The target is a sugar-phosphatase from Lactobacillaceae, or possibly one domain of it.

Target sequence: MAISIKLVAIDIDGTLVNSDKQLTPAVKNAIVAAKKAGVKVVICSGRPFSGVKPLLEELNLMNQSDQYAVCFGGAMVQSTDGKVIDLKAISYKNYQDLELLARKKNLHFHAISQDKIFTSNRDIGHYTVYESRLVNLEIFYRTPEELSEEKLVKAMFIDDSKKLDEAMKDWADFAEFEDEVTFTKSAPFYLEANAKGVNKAAALKILAEHLQLKVSEIMAIGDEGNDLSMIEYAGLGVAMGNAIPAVKAAANVETQDNDHDGVAEAINKYILHAEAKA

Starting design, a helical minibinder of 68 residues: SDDDDLEEDREFLLNTFEDMTPAGRRNFFKNFGLSDALLDKLFDRDYTVEEFKELLKDPEFMAEVRKQ

Predicted structure:
Amino acid sequence: MAISIKLVAIDIDGTLVNSDKQLTPAVKNAIVAAKKAGVKVVICSGRPFSGVKPLLEELNLMNQSDQYAVCFGGAMVQSTDGKVIDLKAISYKNYQDLELLARKKNLHFHAISQDKIFTSNRDIGHYTVYESRLVNLEIFYRTPEELSEEKLVKAMFIDDSKKLDEAMKDWADFAEFEDEVTFTKSAPFYLEANAKGVNKAAALKILAEHLQLKVSEIMAIGDEGNDLSMIEYAGLGVAMGNAIPAVKAAANVETQDNDHDGVAEAINKYILHAEAKA
Amino acid sequence: SDDDDLEEDREFLLNTFEDMTPAGRRNFFKNFGLSDALLDKLFDRDYTVEEFKELLKDPEFMAEVRKQ
């Protein structure tokens, strides 16, 4: 076929895994079959690679030079054996200035690389410890000067919600960064700073160029607002049955929800062309 | 062969079209590089499955979609 899917991008929560956070046998089998057919199966997640790794292991996609993951919401494109294909890092200058801003506002602060959390705080913030446990990354004390050669994926202001909200009332101080940085309030106690232009579609475009794939050869499956960019970008956008209305409106087709093997249905139908015959 | 590939492409397009909403159909073919002018002309209204099946017989349309 001259018209075929060569890469499928799949979100994790609400998409790849069911409501119990499990990969079902039907979904695993469809993904294994797609891989055998030569299709790249790419997990696209807000998580760092450490949070994607267990699913890649379960899918037999781990530690391979020709298998890929999109991590940190699109900031990182890497092979599953650890080679960085693309990284949208915050600049060292922006990191220094953000760290200084955190000190001026008396907020706890840390930055995250591919595989480490770095803090300049002598008293480690409670929410830095919480983040470390959540994403399974170790914490390292470093001065800002010691990070001049580090590639920093994101920075985070992390403190009690009242302190953080009070600091954010003077938004002019944060707005200075918005030409190069996007701020996201991902929790009451998190204000995240990422390089501008980070999203799943931008990451998939880079991966597609790396693999010499056309957009028409890309399928994307998702359910939530952070999937919208990749659903719109892909040649075949697939909304989960549990997807929000905006994702359903943007998608080309719908599949079953995540508790009824929607990912497996989509792969079997649009990649494997395996329509059941009676 | 090129004839077998063409028929497989037609079957894929027809089956996928049946699953799509009218808005989803337009966006799908935009990704094959059809111009907005052509898309406006072809998708000014909601095509039925039978109307799309007839469109797939047009060798100029198929050549344009397969250029992608």
């Amino acid at each position: 076929m001259a018209i075929s899917i060569k890469l499928v991008a799949i979100d994790i929560d609400g998409t790849l895994v069911n409501s119990d956070k499990q990969l079902t046998p039907a979904v695993k089998n469809a993904i294994v079959a797609a891989k055998k057919a030569g299709v790249k199966v790419v997990i696209c997640s807000g998580r760092p690679f450490s949070g994607v790794k267990p699913l890649l292991e379960e899918l037999n996609l781990m530690n391979q030079s020709d298998q890929y993951a999109v991590c940190f919401g699109g900031a990182m494109v890497q092979s599953t054996d650890g080679k960085v294909i693309d990284l949208k890092a915050i600049s060292y200058k922006n990191y220094q200035d953000l760290e200084l801003l955190a000190r001026k506002k008396n907020l706890h602060f840390h930055a995250i690389s591919q595989d480490k959390i770095f803090t300049s705080n002598r008293d480690i913030g409670h929410y830095t410890v919480y983040e470390s446990r959540l994403v399974n990354l170790e914490i390292f004390y470093r001065t800002p000067e010691e990070l001049s050669e580090e590639k920093l994926v994101k920075a985070m202001f992390i403190d009690d919600s009242k302190k953080l909200d009070e600091a954010m009332k003077d938004w002019a101080d944060f707005a200075e960064f918005e030409d190069e940085v996007t701020f996201t309030k991902s929790a009451p106690f998190y204000l995240e700073a990422n390089a501008k232009g980070v999203n799943k579609a931008a990451a998939l475009k880079i991966l597609a160029e790396h693999l010499q794939l056309k957009v028409s050869e890309i399928m994307a499956i998702g359910d939530e607002g952070n999937d919208l960019s990749m659903i719109e970008y892909a040649g075949l956008g697939v909304a989960m049955g549990n997807a929000i209305p905006a994702v359903k409106a943007a998608a080309n087709v719908e599949t079953q929800d995540n508790d009824h093997d929607g990912v497996a249905e989509a792969i079997n139908k649009y990649i494997l062309h395996a329509e059941a015959k009676a | 062969s090129d004839d077998d590939d063409l028929e497989e492409d037609r079957e894929f397009l027809l089956n996928t079209f049946e699953d799509m909403t009218p808005a989803g159909r337009r966006n799908f073919f935009k990704n094959f590089g059809l111009s907005d002018a052509l898309l406006d002309k072809l998708f000014d209204r909601d095509y039925t499955v039978e109307e799309f099946k007839e469109l797939l017989k047009d060798p100029e349309f198929m050549a344009e979609v397969r250029k992608q």

The site brings together the target's N-terminal segment, Met1 to Ile5, and parts of the helices, strands and loops between Lys214 and His273. No experimental measurements stand behind what follows; structures and binding outcomes alike are computed predictions. Every substitution is made in the binder, and each mutant is built on and compared with the baseline, the best design so far.

## Mutant 1

Phenylalanine 28 to tyrosine alters helix 2. The starting design cannot be placed reliably on the target, so Phe28 has no assignable contacts. Does this version have improved binding?

Prediction: Yes, modelled binding improves, and the substitution is kept. Tyr28 rests against the target's Gly235 and Leu236. Its ring probably suits this nonpolar patch, but the contacts show no role for the added hydroxyl.

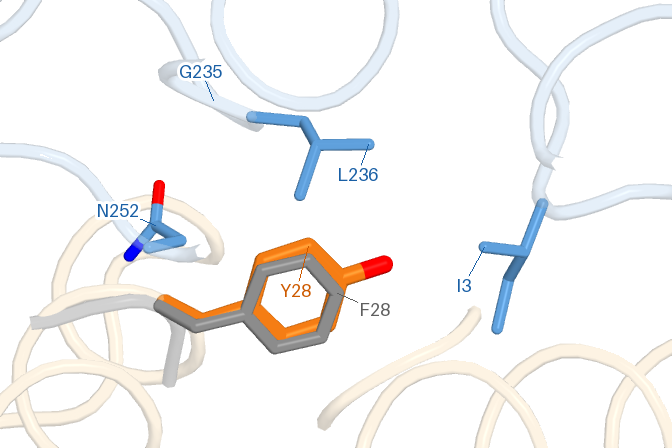
Phenylalanine 28 to tyrosine, with the old side chain gray, the new one orange, and target Ile3, Gly235, Leu236 and Asn252 blue. Dashes in these pictures mark polar contacts in a single prediction; the description keeps to bonds found in a majority of the models.

## Mutant 2

In helix 2, Asn31 hydrogen-bonds to the backbone of target Ala234 and Gly235 and lies against the latter. Does binding rise after asparagine 31 to lysine?

Prediction: Yes, it is expected to rise, and Lys31 joins the baseline. It hydrogen-bonds to the backbone of target Glu232 and Ala234 while lying across Ala234 and Gly235. The longer side chain likely helps by carrying a positive charge to exposed backbone carbonyls.

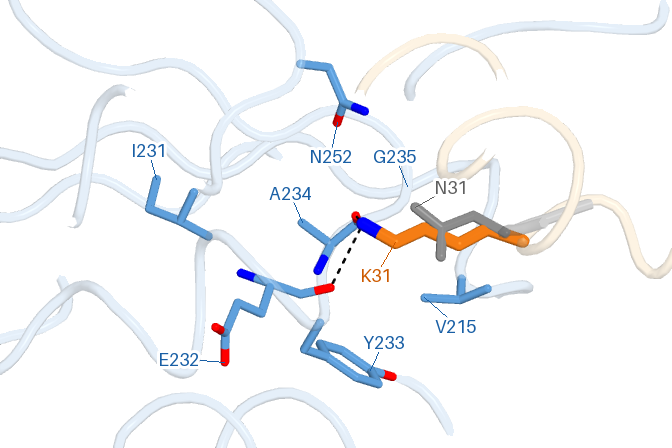
Asparagine 31 to lysine, with target Glu232, Tyr233, Ala234 and Gly235.

## Mutant 3

Glutamate 8 to lysine reverses a charge in helix 1, where Glu8 touches target Met1 and hydrogen-bonds to its backbone. Which binds more strongly, mutant or baseline?

Prediction: Neither; they look equivalent in the model, and Glu8 stays. Lys8 makes no lasting contact, which suggests that the bond to the target's Met1 contributes little.

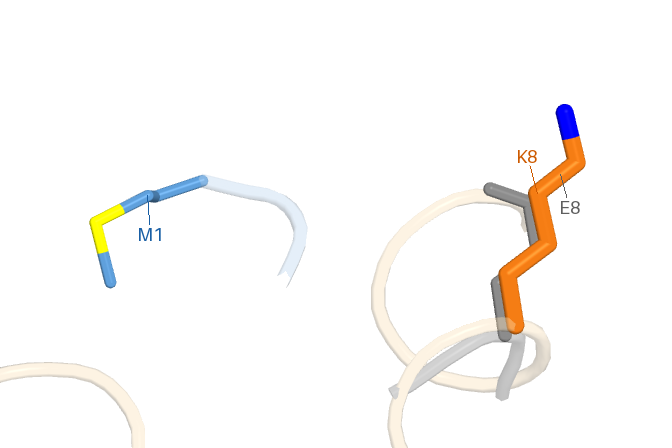
Glutamate 8 to lysine, beside target Met1.

## Mutant 4

Tyrosine 28 to valine replaces the helix 2 ring that covers target Gly235 and Leu236. Is this mutant a poorer binder?

Prediction: Yes, it is predicted to be far poorer, so Tyr28 stays. No dependable binding arrangement emerges. Valine may be too short to cover the patch, and its branched side chain is also less suited to a helix.

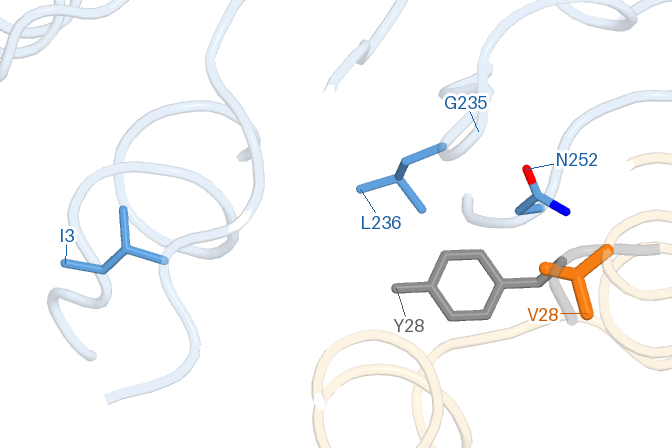
Tyrosine 28 to valine, with target Ile3, Gly235, Leu236 and Asn252.

## Mutant 5

Tyrosine 28 to phenylalanine removes the hydroxyl from the ring lying on target Gly235 and Leu236, now with binder Lys31 present. Does binding improve?

Prediction: No, computed binding is on a par, and the baseline keeps Tyr28. Phe28 still meets target Leu236, while binder Asn27 gains a hydrogen bond to target Asn252, and Lys31 gains one to the backbone of target Tyr233. Tyrosine's earlier advantage seems to depend on context: with Lys31 in place, either ring serves, whereas valine does not.

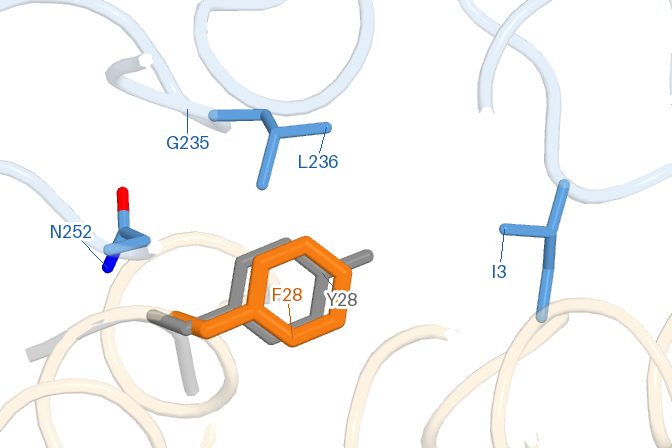
Tyrosine 28 to phenylalanine, with target Ile3, Gly235, Leu236 and Asn252.

## Mutant 6

This mutant combines asparagine 15 to leucine in helix 1, methionine 20 to phenylalanine in the following loop, and glycine 24 to alanine and lysine 31 to aspartate in helix 2. Asn15 has no regular partner, Met20 touches target Asn252, and the Gly24 backbone hydrogen-bonds to that same residue. Lys31 engages target Glu232, Ala234 and Gly235. Does binding rise?

Prediction: No, predicted binding falls sharply, and all four are discarded. The binder loses its well-defined position. Aspartate cannot donate the hydrogen bonds that lysine makes, and extra bulk near target Asn252 may interfere, but no single substitution can be blamed.

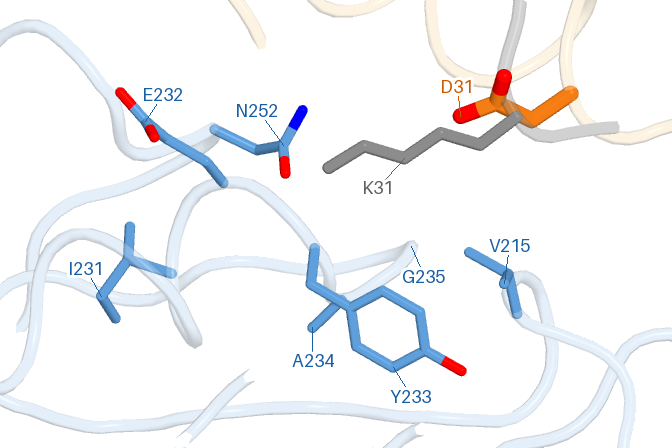
Lysine 31 to aspartate, with target Glu232, Ala234, Gly235 and Asn252.

## Mutant 7

Tyrosine 47 to isoleucine changes a loop residue with no consistent target contact. Which is the stronger binder, mutant or baseline?

Prediction: The mutant appears stronger in the model, and Ile47 is carried forward. It has no consistent target contact either, so the contacts do not explain the gain.

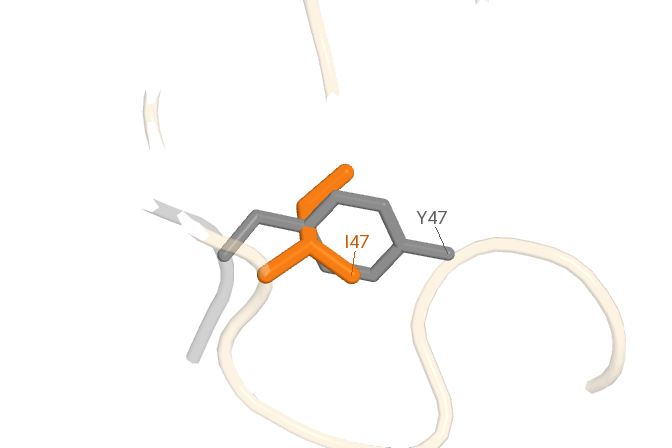
Tyrosine 47 to isoleucine, with no target residue close enough to draw.

## Mutant 8

Methionine 20 to tyrosine in a loop accompanies arginine 66 to glutamate in helix 5. Met20 lies against target Asn252, and Arg66 against target Ile3. Is this mutant a poorer binder?

Prediction: Yes, it is expected to be much poorer, and neither substitution is kept. No reliable complex is found. A rigid ring may fit badly where flexible methionine sits, or glutamate may lack arginine's reach; the two effects cannot be separated.

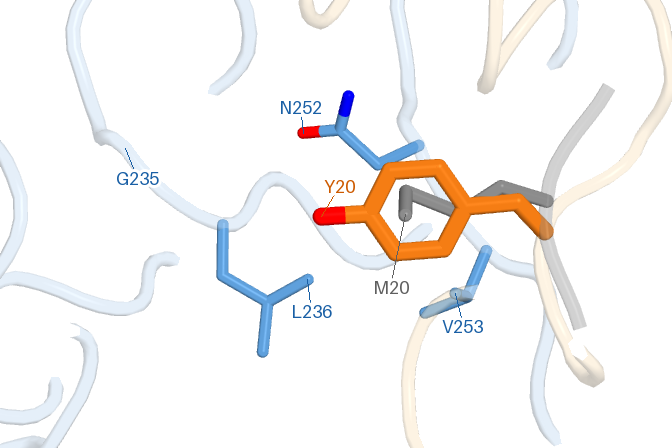
Methionine 20 to tyrosine, with target Gly235, Leu236, Asn252 and Val253.

## Mutant 9

Leucine 13 to alanine shortens a helix 1 side chain that presses on target Ile3. Does this version have improved binding?

Prediction: No, modelled binding declines steeply, and Leu13 stays. Ala13 only grazes target Met1. Binder Glu8 and Phe12 lose their packing against Met1, and Asp9 loses its bond to the backbone of target Ala2, although binder Asn27 gains hydrogen bonds to the backbone of target Ala249 and Ala250. Leucine's hydrophobic contact probably holds the target's N-terminal segment where neighbouring residues can reach it.

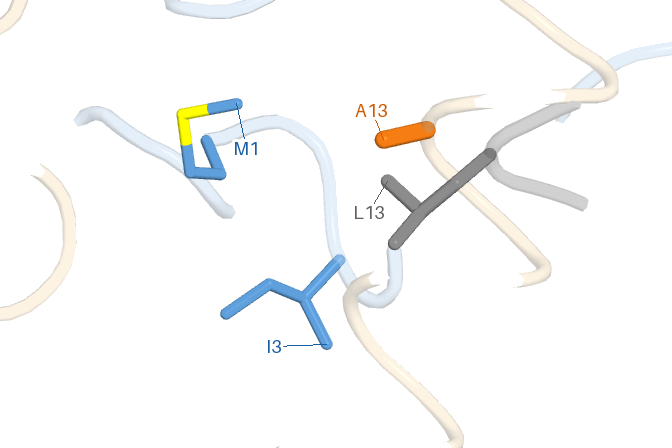
Leucine 13 to alanine, with target Met1 and Ile3.

## Mutant 10

Glutamate 8 to alanine in helix 1 comes with phenylalanine 32 to glutamine in helix 2. Glu8 touches target Met1, and Phe32 sits against target Ile3 and Ser216. Does binding rise?

Prediction: Yes, computed binding rises, and both enter the baseline. Ala8 still meets Met1, Gln32 only brushes Ile3 and Ser216, and binder Tyr28 loses touch with target Gly235. These lighter contacts do not account for the gain, and neither substitution can take the credit alone.

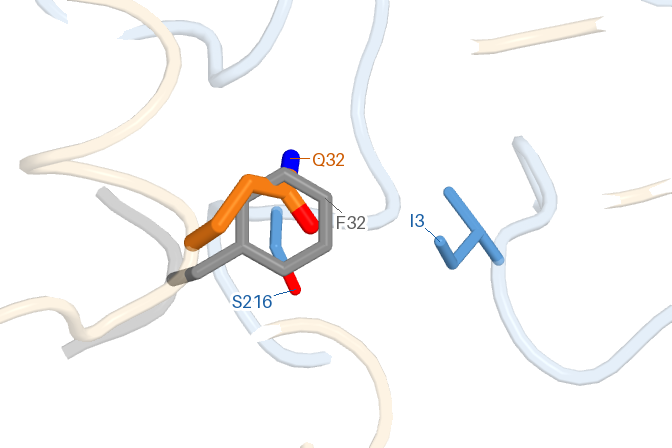
Phenylalanine 32 to glutamine, with target Ile3 and Ser216.

## Mutant 11

Threonine 16 to aspartate adds a charge in helix 1, where Thr16 leans on target Tyr270. Which binds more strongly, mutant or baseline?

Prediction: The baseline is predicted to bind far more strongly and is retained. The mutant has no trustworthy placement on the target. A likely reason is the cost of burying a carboxylate against a largely nonpolar surface.

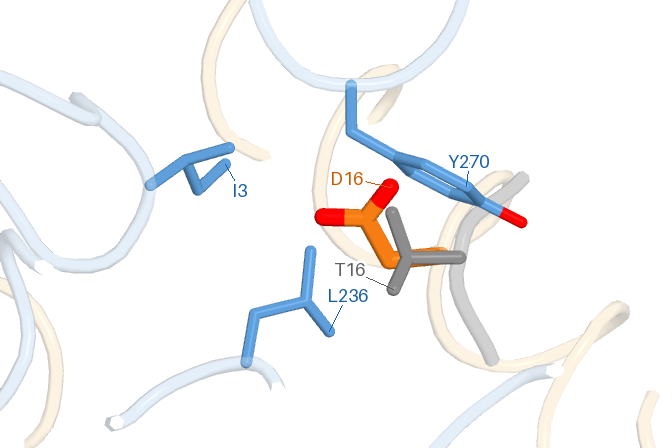
Threonine 16 to aspartate, with target Ile3, Leu236 and Tyr270.

## Mutant 12

Aspartate 9 to serine and threonine 16 to valine in helix 1 join asparagine 27 to serine in helix 2 and aspartate 44 to glycine in a loop. Asp9 lies along target Met1 to Ile3, hydrogen-bonding to the backbone of Ala2 and Ile3. Thr16 touches target Tyr270, Asn27 hydrogen-bonds to target Asn252, and Asp44 has no regular partner. Is this mutant a poorer binder?

Prediction: No, it is modelled as a better binder, and all four are kept. Ser9 retains the packing and backbone bond with target Ile3, Val16 reaches target Leu236 as well as Tyr270, Ser27 just skims target Asn252, and Gly44 remains unengaged. Binder Asp5 and Phe12 gain contact with target Ala2 and Ile5 respectively, and binder Asn15 bonds to the backbone of target Lys269. Binder Ala8 and Phe12 leave target Met1, and Phe12 also leaves target Tyr270. Valine, shaped like threonine but nonpolar, plausibly suits a patch that disfavors aspartate, though its effect is not isolated.

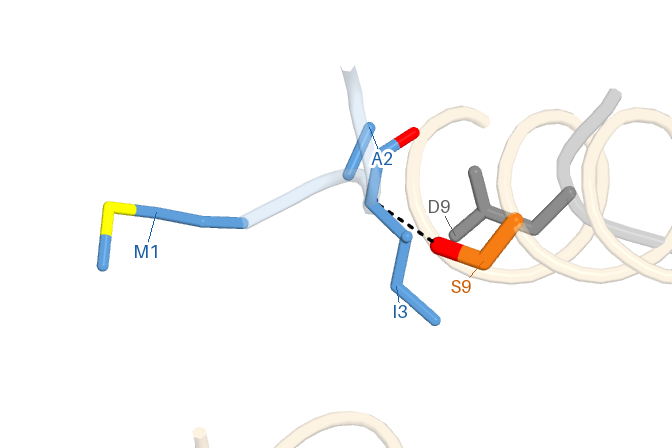
Aspartate 9 to serine, with target Met1, Ala2 and Ile3.

## Mutant 13

Aspartate 3 to glutamate in helix 1 is paired with glutamine 68 to asparagine at the C-terminus. Asp3 makes no lasting contact, while the Gln68 backbone hydrogen-bonds to target Lys214. Does binding improve?

Prediction: No, predicted binding is on a par, and neither is adopted. Glu3 remains unengaged, and the Asn68 backbone bonds to target Ser216 instead, apparently an even exchange.

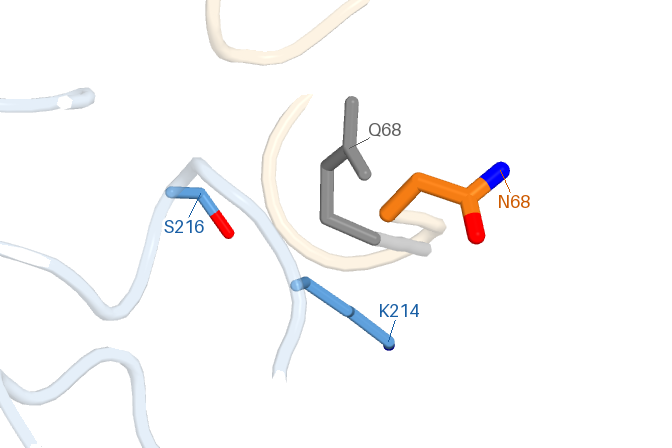
Glutamine 68 to asparagine, with target Lys214 and Ser216.

## Mutant 14

Glutamine 68 to asparagine, made alone, shortens the terminal residue whose backbone bonds to target Lys214. Does binding rise?

Prediction: No, it stays flat in the model, and Gln68 remains. Asn68 makes the same bond to Lys214. Because that bond uses the binder's backbone, side-chain length probably matters little.

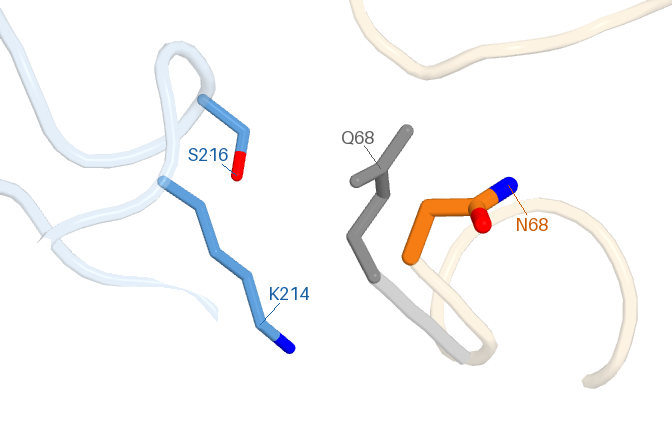
Glutamine 68 to asparagine, beside target Lys214 and Ser216.

## Mutant 15

Aspartate 2 to glutamate lengthens a residue at the start of helix 1 that has no stable target contact. Which binds more strongly, mutant or baseline?

Prediction: Neither; their computed binding looks equivalent, so Asp2 stays. Glu2 keeps the charge and only grazes target Met1, presumably too lightly to matter.

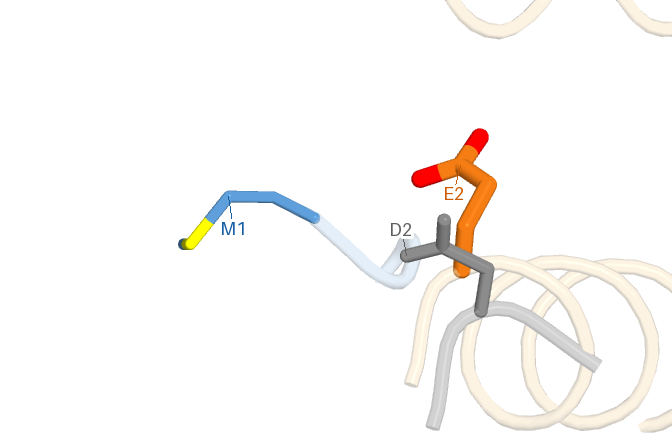
Aspartate 2 to glutamate, with target Met1.

## Mutant 16

Aspartate 3 to glutamate and glutamate 11 to alanine change helix 1 residues that lack regular target partners. Is this mutant a poorer binder?

Prediction: No, it is expected to be an equivalent binder, and the baseline stands. Neither new residue settles against the target, which may be why the pair is tolerated.

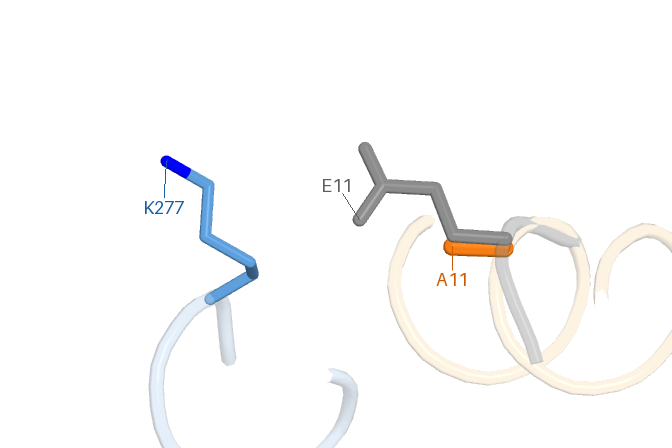
Glutamate 11 to alanine, with target Lys277.

## Mutant 17

Aspartate 3 to glutamate is made on its own, at a helix 1 position with no persistent target contact. Does this version have improved binding?

Prediction: No, modelled binding is on a par, and Asp3 stays. Glu3 likewise finds no lasting partner, and binder Glu11 gains a contact with target Lys277 without evident benefit. Either acidic residue seems acceptable here.

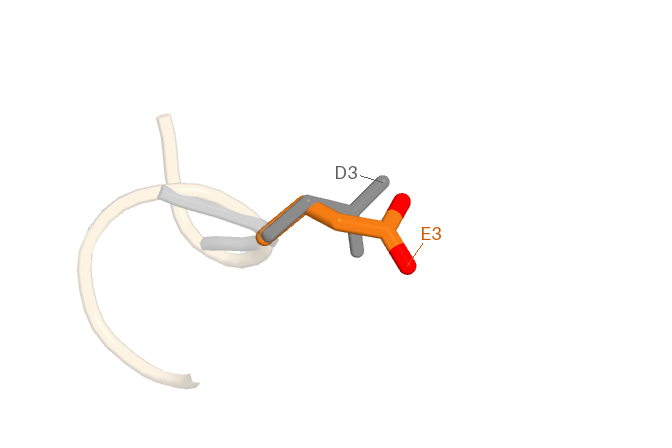
Aspartate 3 to glutamate, with no target residue near enough to draw.

## What the predictions favor

The best design overall is mutant 12, predicted to bind far better than the start, with a confidently modelled interface. It carries Ala8, Ser9, Val16, Ser27, Tyr28, Lys31, Gln32, Gly44 and Ile47.

Final sequence: SDDDDLEASREFLLNVFEDMTPAGRRSYFKKQGLSDALLDKLFGRDITVEEFKELLKDPEFMAEVRKQ

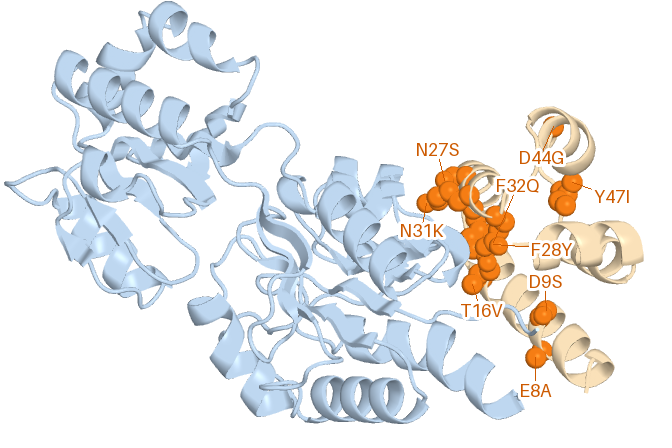
The final complex, with the target pale blue, the binder pale orange, and side chains that differ from the start as orange spheres.

The predictions favor a nonpolar face on helices 1 and 2. Position 13 calls for a sizeable hydrophobic residue such as leucine against target Ile3, with binder Phe12 alongside. Position 16 suits a compact, uncharged residue such as valine against target Leu236 and Tyr270. Position 28 favors an aromatic ring over target Leu236, either tyrosine or phenylalanine once binder Lys31 is present.

Polar contacts surround this face. The best supported is a long hydrogen-bond donor, lysine, at position 31, reaching the backbone of target Glu232 and Ala234. The final model also has binder Ser9 and Asn15 bonding to the target's backbone, binder Asp19 forming a salt bridge with target Lys269, and binder Met20 and Gly24 meeting target Asn252, though none of these is tested alone.

The predictions argue against shrinking position 13 to alanine or 28 to valine, and against aspartate at 16. Aromatic residues at 20, alanine at 24 and acidic residues at 31 or 66 are suspect, but only from combined substitutions. Conservative changes at either end of the binder make little predicted difference.